# Designing a nanobody against a bacterial cupin

The target is a bacterial cupin, possibly one domain of a larger protein: MDESLIEIRDYTGAGYQPLIDYASWRVAVMRYSDPYAPEKIERVERHVETDEVFVLLAGQVTLFVGDGETRPERLVPQAMEPLKLYNVKQKVWHTILFSRDASVLIVENRDTGPHNTQFAALTPEQRGLVVETALRNGM

The starting nanobody, numbered sequentially along its chain: EVQLVESGGGLVQPGGSLRLSCAASGGTISTYDIGWFRQAPGKEREFVAAIGWKKGKTAYADSVKGRFTISADNSKNTAYLQMNSLKPEDTAVYYCAKFKGKIIDDWGQGTLVTVSS

All structures and changes in binding described here are computed, and none has been checked by experiment.

## Step 1

How does the starting binder fare with p.Lys57Arg in CDR2 and p.Phe99Arg in CDR3?

Result: It ranks far worse, and the start remains the current lead. Originally, Lys57 grazes the target's Asp111 and Phe99 rests on its Pro114. The variant cannot be placed reliably. Trading an aromatic ring for a charge beside proline may be costly, but neither mutation is isolated.

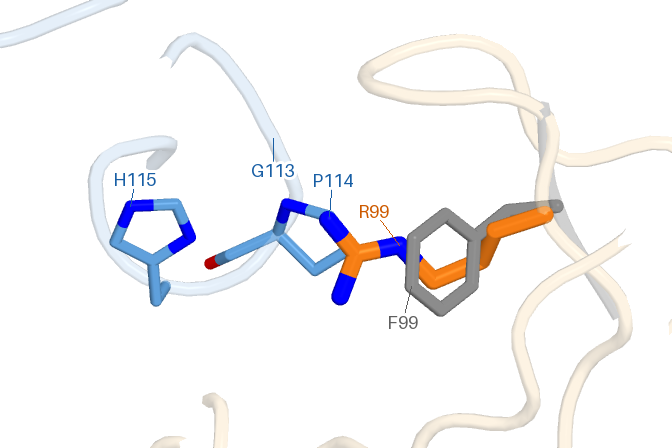
The p.Phe99Arg variant is laid onto the earlier pose near target Pro114, with the old side chain gray, the new one orange and target residues blue. Only one of the repeated predictions is pictured each time, with dashes for its possible hydrogen bonds; only those that persist from model to model count as bonds in the text.

## Step 2

What do p.Gly101Phe and p.Ile103Arg do in CDR3?

Result: The predicted effect is negative. In the current lead, Gly101 lies lightly against target residues including Tyr16, Pro18 and Pro114, while Ile103 contacts the target's Tyr16 and Met30. The variant has no dependable pose. A ring may crowd the glycine's space, or arginine may suit the hydrophobic patch poorly.

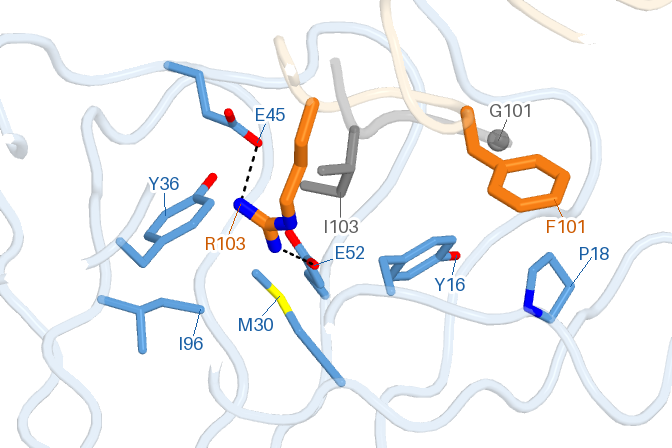
Mutations p.Gly101Phe and p.Ile103Arg appear with target Tyr16, Pro18 and Met30.

## Step 3

What follows from p.Phe99Gln and p.Gly101Glu in CDR3?

Result: By the model, this pair is far less likely to bind. Its position on the target is uncertain, so the new contacts are unknown. Removing the ring from the target's Pro114 and replacing a closely surrounded glycine with an acid are both plausible costs.

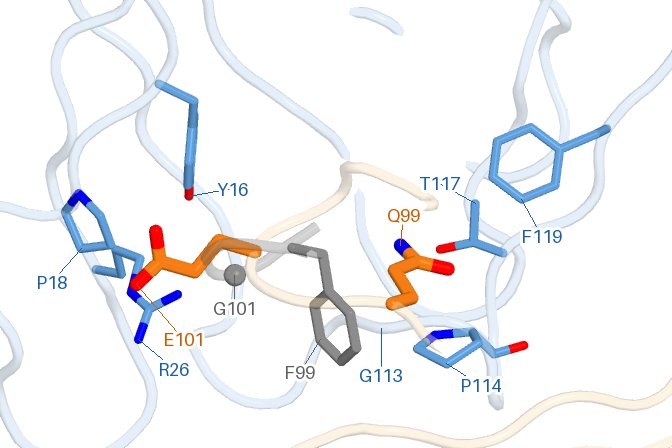
Mutations p.Phe99Gln and p.Gly101Glu are shown with target Tyr16, Arg26 and Pro114.

## Step 4

How do p.Lys57Arg and p.Ala59Pro affect CDR2?

Result: The design ranks worse. In the current lead, Lys57 skims the target's Asp111 and Ala59 sits against its His115, but the variant yields no trustworthy pose. Proline could distort the backbone, though Arg57, also present in step 1, may contribute.

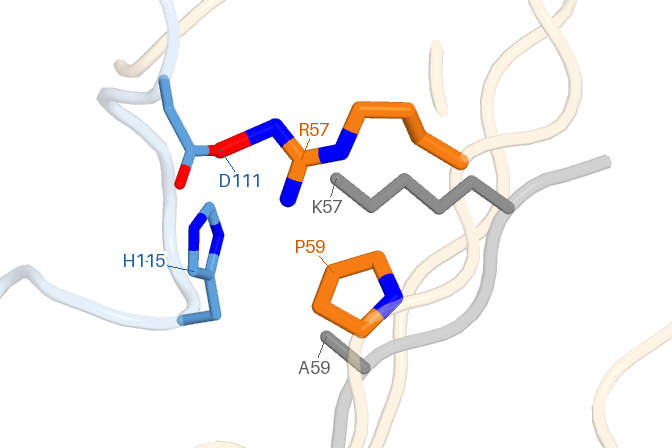
Mutations p.Lys57Arg and p.Ala59Pro are drawn with target Asp111 and His115.

## Step 5

What happens with p.Ile103Val and p.Asp105Glu in CDR3?

Result: The predicted effect is positive, making this the current lead. Val103 keeps isoleucine's contact with the target's Tyr16 but loses Met30. Glu105, like aspartate, brushes the target's Pro35, and now also grazes Tyr16. Both mutations preserve side-chain chemistry, and these small contact changes do not clearly explain the gain.

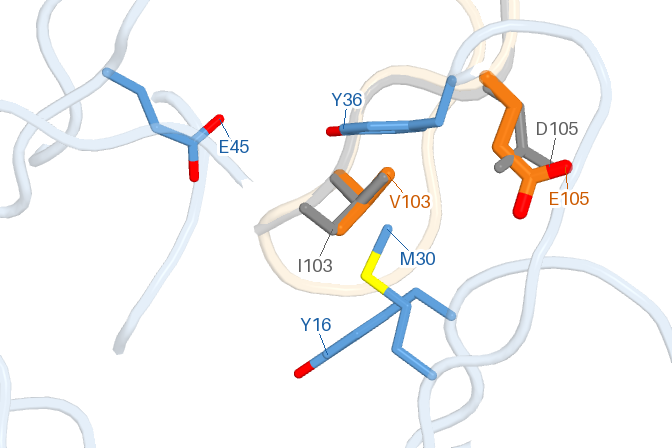
Mutations p.Ile103Val and p.Asp105Glu appear with target Tyr16, Met30 and Tyr36.

## Step 6

How does the CDR3 mutation p.Lys102Ser fare?

Result: It ranks better and becomes the current lead. Lys102 forms salt bridges with the target's Glu52 and Glu108 and contacts its Tyr16, His47 and Thr112. Ser102 instead hydrogen-bonds to target Glu45 and lies against Gly113 and Thr117.

The binder shifts: its Asp33 and Ala50 meet the target's Pro114, and its Phe47 meets Phe119. Binder Phe37 leaves Pro114, and binder Glu44 loses its contacts with target Ala120 and Ala121. The shorter side chain probably allows a fit worth more than the salt bridges.

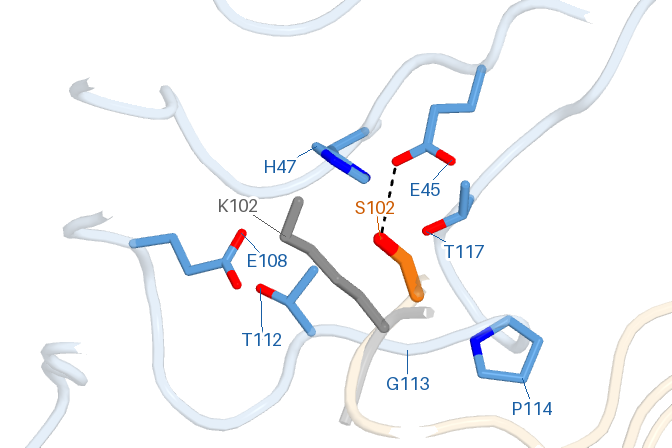
Mutation p.Lys102Ser is shown with target Glu45, Glu108 and Thr117.

## Step 7

What comes of p.Thr28Ala in CDR1 with p.Ala50Gly in CDR2?

Result: This design is more likely to bind, by the model, and both mutations join the current lead. Neither residue at 28 has a lasting target contact. Where Ala50 presses on the target's Pro114, glycine only skims Pro114 and His115. Binder Lys100 gains target Pro18, while binder Lys55 loses a salt bridge to Asp111 and Ser102 leaves Gly113. Removing a methyl may give Pro114 room, but the pairing leaves the credit uncertain.

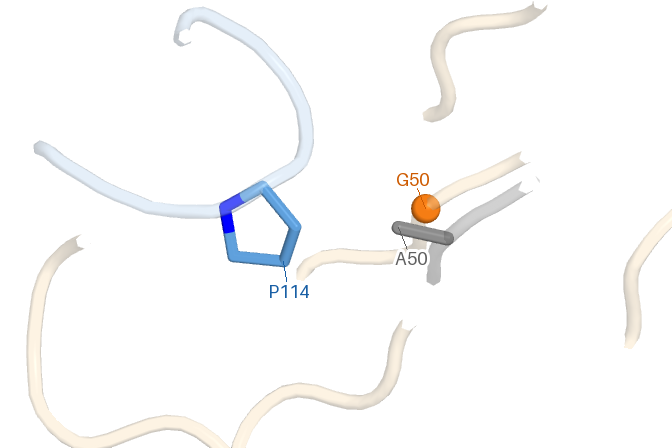
Mutation p.Ala50Gly is drawn beside target Pro114.

## Step 8

What does p.Gly50Glu do in CDR2?

Result: The predicted effect is negative. Glutamate turns glycine's light touch into close contact with the target's His115, hydrogen-bonding to its side chain and backbone. However, the pose moves. Binder Asp33, Phe47 and Lys57 lose target Pro114, Phe119 and His115, respectively. Binder Phe37 regains Pro114, and Glu44 reaches target Arg71 and Ala120. The added bulk seems to displace a better arrangement.

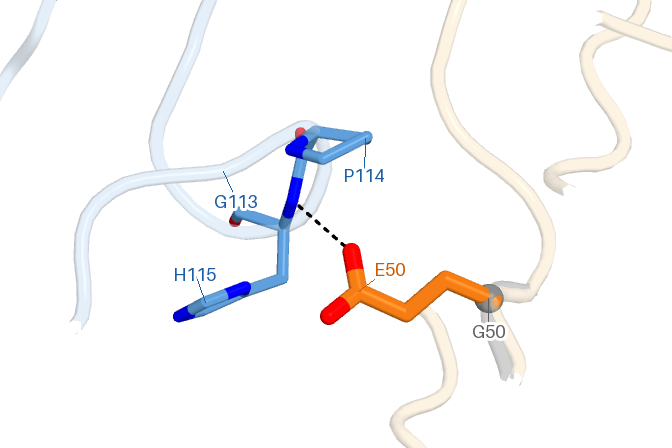
For p.Gly50Glu, the old binder is laid onto the new pose near target Pro114 and His115.

## Step 9

How do p.Tyr32Phe in CDR1 and p.Gly52Ser in CDR2 fare?

Result: Together they rank worse. Neither ring at 32 holds a target contact. Gly52 grazes the target's His115, whereas serine lies against it and forms a hydrogen bond. Binder Lys55 also regains its salt bridge to target Asp111. These gains do not explain the decline, which could come from either mutation.

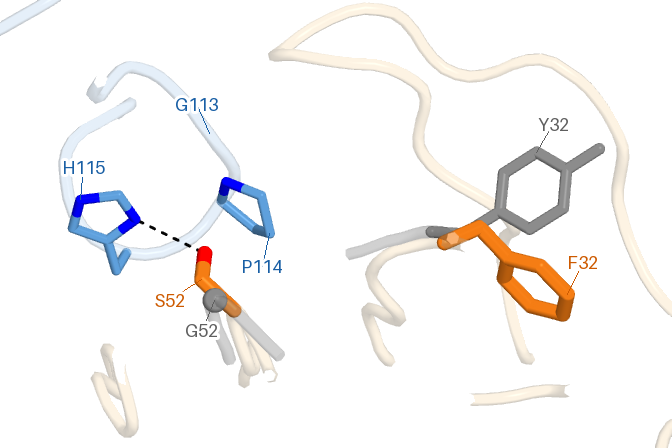
Mutations p.Gly52Ser and p.Tyr32Phe appear with target Pro114 and His115.

## Step 10

What is the effect of p.Lys54Arg in CDR2?

Result: The ranking is essentially unchanged, and the current lead stays. Both side chains are positive and neither steadily engages the target, consistent with a neutral exchange.

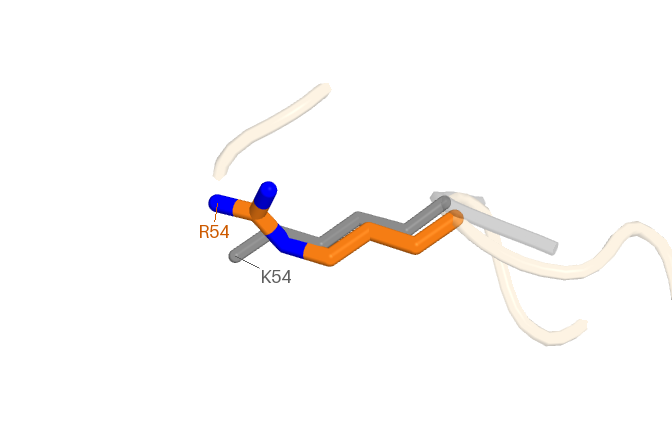
Mutation p.Lys54Arg is shown with no target residue close enough to draw.

## Step 11

What follows from p.Gly52His in CDR2 and p.Ser102Gly in CDR3?

Result: The predicted effect is about neutral, so neither is kept. His52 makes firmer contact than glycine with the target's His115. Gly102 gives up serine's hydrogen bonds to target Glu45 and His47 and its close fit against Thr117, leaving only light contacts. Binder Lys55 pairs with target Asp111, while Val103 loses Met30, which it touches in the current lead. Gains and losses may cancel, or both mutations may matter little.

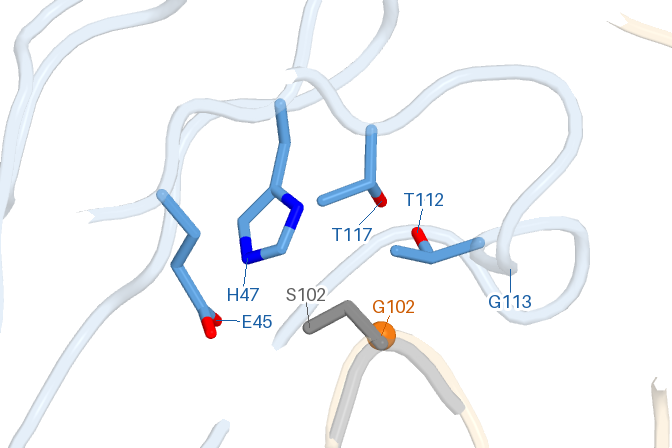
Mutation p.Ser102Gly is drawn with target Glu45, His47 and Thr117.

## Step 12

How does the binder respond to p.Thr58Gln in CDR2 and p.Phe99Leu in CDR3?

Result: It ranks far worse. Gln58 loses threonine's faint contact with the target's His115. Phe99 rests on both Pro114 and Phe119 of the target, whereas leucine merely grazes Pro114. Binder Lys100 also leaves target Pro18. The lost aromatic contacts are the likelier cause.

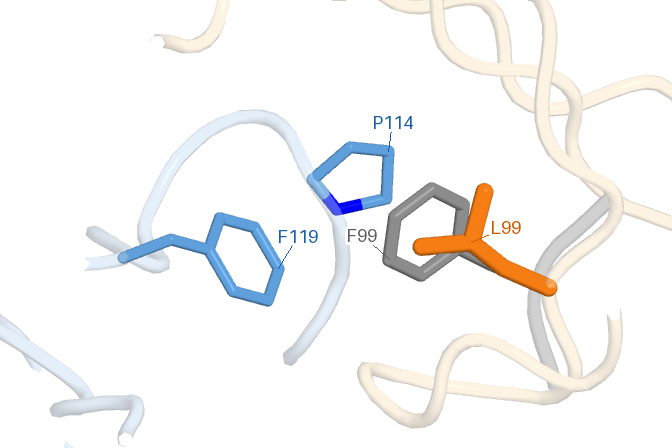
Mutation p.Phe99Leu appears with target Pro114 and Phe119.

## Step 13

What does p.Phe99Leu do alone?

Result: The predicted effect is strongly negative, so this mutation suffices for a drop like that in step 12. Leucine loses the target's Pro114 and only brushes Phe119. Binder Lys100 again leaves target Pro18, although Lys55 gains the Asp111 salt bridge. Hydrophobicity alone seems insufficient: a broad, flat ring probably spans the proline and phenylalanine better.

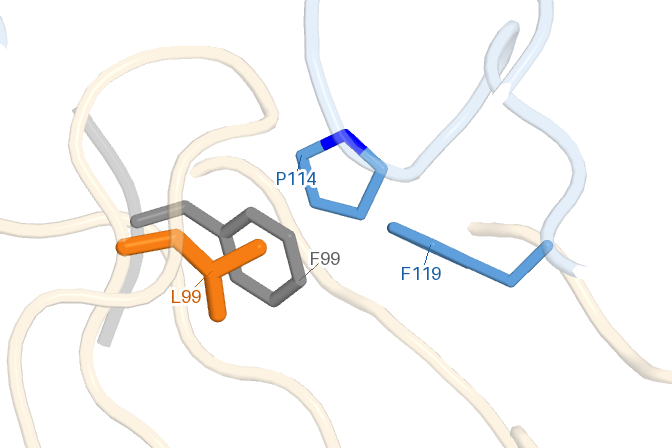
The single mutation p.Phe99Leu is shown beside target Pro114 and Phe119.

## Step 14

What happens when p.Lys54Arg accompanies p.Lys55Ser in CDR2?

Result: The pair ranks better and becomes the current lead. Neither position has a persistent target contact before or after, so contacts offer no explanation. Since Arg54 alone is neutral in step 10, Ser55 probably contributes, alone or in combination with it.

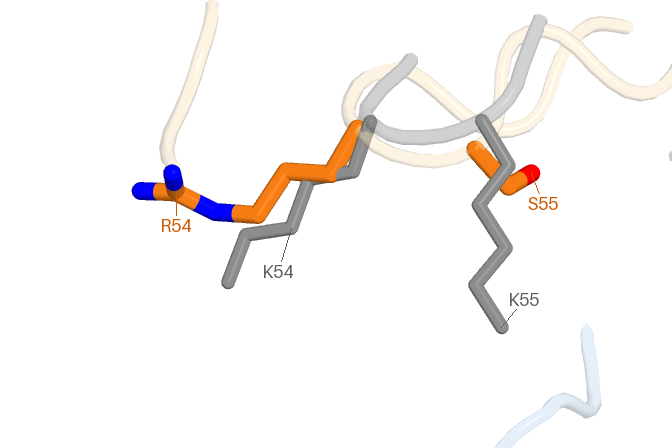
Mutations p.Lys54Arg and p.Lys55Ser appear with no target residue near enough to draw.

## Step 15

How does p.Ser102Ala affect CDR3?

Result: By the model, binding is about equally likely, and serine stays. Alanine loses the hydrogen bond to the target's Glu45, keeps Thr117 and adds Gly113. Together with steps 6 and 11, this suggests that small size matters more here than the hydroxyl.

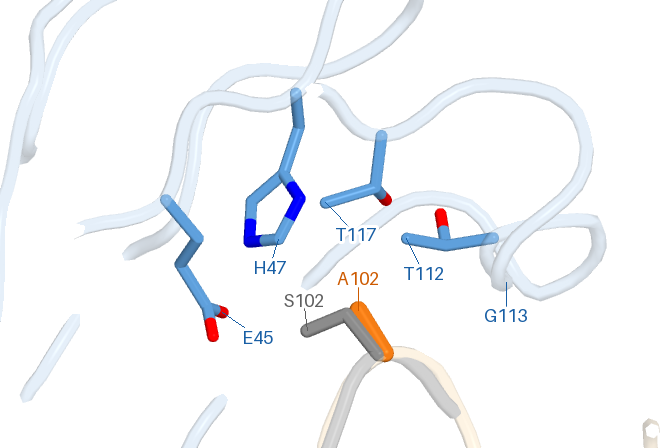
Mutation p.Ser102Ala is drawn with target Glu45, Gly113 and Thr117.

## Step 16

What comes of p.Asp33Glu in CDR1?

Result: The design ranks worse. Both acids lie against the target's Pro114. Binder Arg54 now forms a salt bridge with target Asp21 but also approaches the positive Arg26 and Arg110. That repulsion, or a poorer fit of the longer acid, may account for the loss.

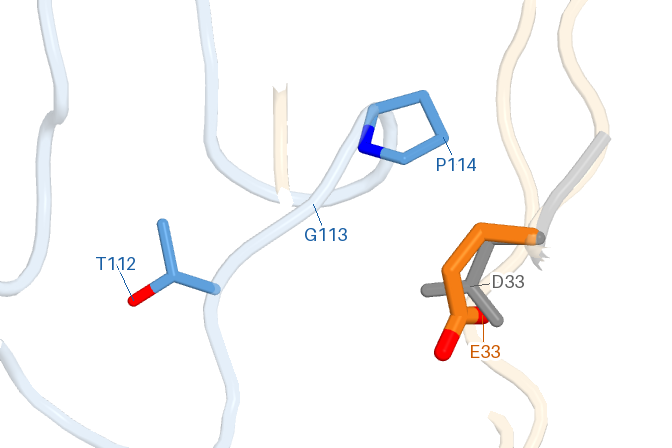
Mutation p.Asp33Glu appears with target Thr112, Gly113 and Pro114.

## Step 17

How do p.Ile34Met in CDR1 and p.Gly52Asp in CDR2 fare?

Result: The model finds this variant less likely to bind. Met34, like isoleucine, only grazes the target's Pro114. Asp52 meets target His115 more closely than glycine does, but brings a negative charge near Asp111. Repulsion may outweigh a new salt bridge between binder Glu44 and target Arg127, though neither mutation is tested alone.

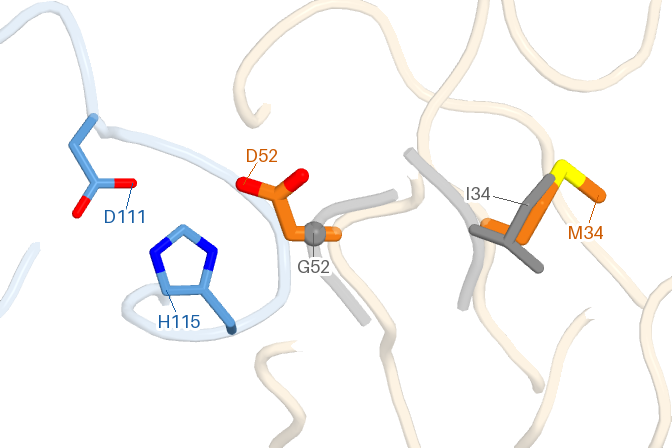
Mutations p.Ile34Met and p.Gly52Asp are shown with target Asp111 and His115.

## What this target wants

The best design comes from step 14 and carries p.Thr28Ala, p.Ala50Gly, p.Lys54Arg, p.Lys55Ser, p.Lys102Ser, p.Ile103Val and p.Asp105Glu. It ranks far better than the start, with a confidently predicted interface.

Its sequence is: EVQLVESGGGLVQPGGSLRLSCAASGGAISTYDIGWFRQAPGKEREFVAGIGWRSGKTAYADSVKGRFTISADNSKNTAYLQMNSLKPEDTAVYYCAKFKGSVIEDWGQGTLVTVSS

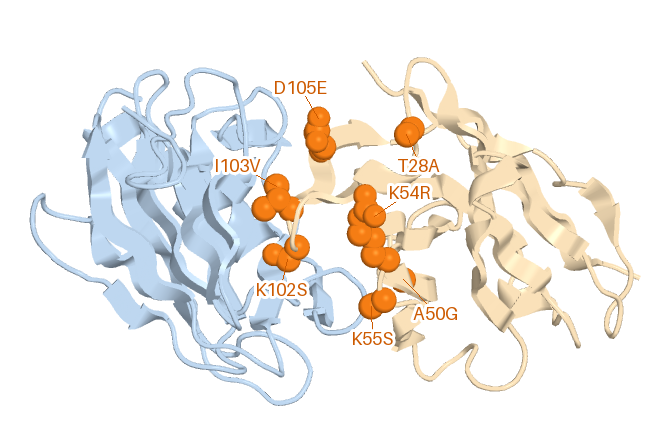
The final complex shows the target in pale blue, the binder in pale orange and side chains that differ from the start as orange spheres.

The predictions favor an aromatic ring at binder position 99, spanning the target's Pro114 and Phe119, with framework Phe37 and Phe47 also meeting Phe119. Position 102 suits a small residue, serine or alanine, beside target Thr117. Hydrophobic Val103 covers the target's Tyr16, Met30 and Tyr36, while binder Lys100 contacts Tyr16 and hydrogen-bonds to Gln17.

Around the target's Pro114 and His115, the predictions favor compact binder residues: Asp33, Gly50 and Ala59. Binder Lys57 rests on His115 and supplies a positive partner for target Asp111.

The clearest things to avoid are leucine at binder position 99, lysine at 102 and glutamate at 33 or 50. Replacing Gly101, or introducing Arg57, Pro59, Arg103, Ser52 or Asp52, is suspect only from paired mutations. Extra hydrogen bonds and salt bridges do not reliably improve predicted binding here, and preserving the close fit around the target's Pro114 and Phe119 appears to matter more.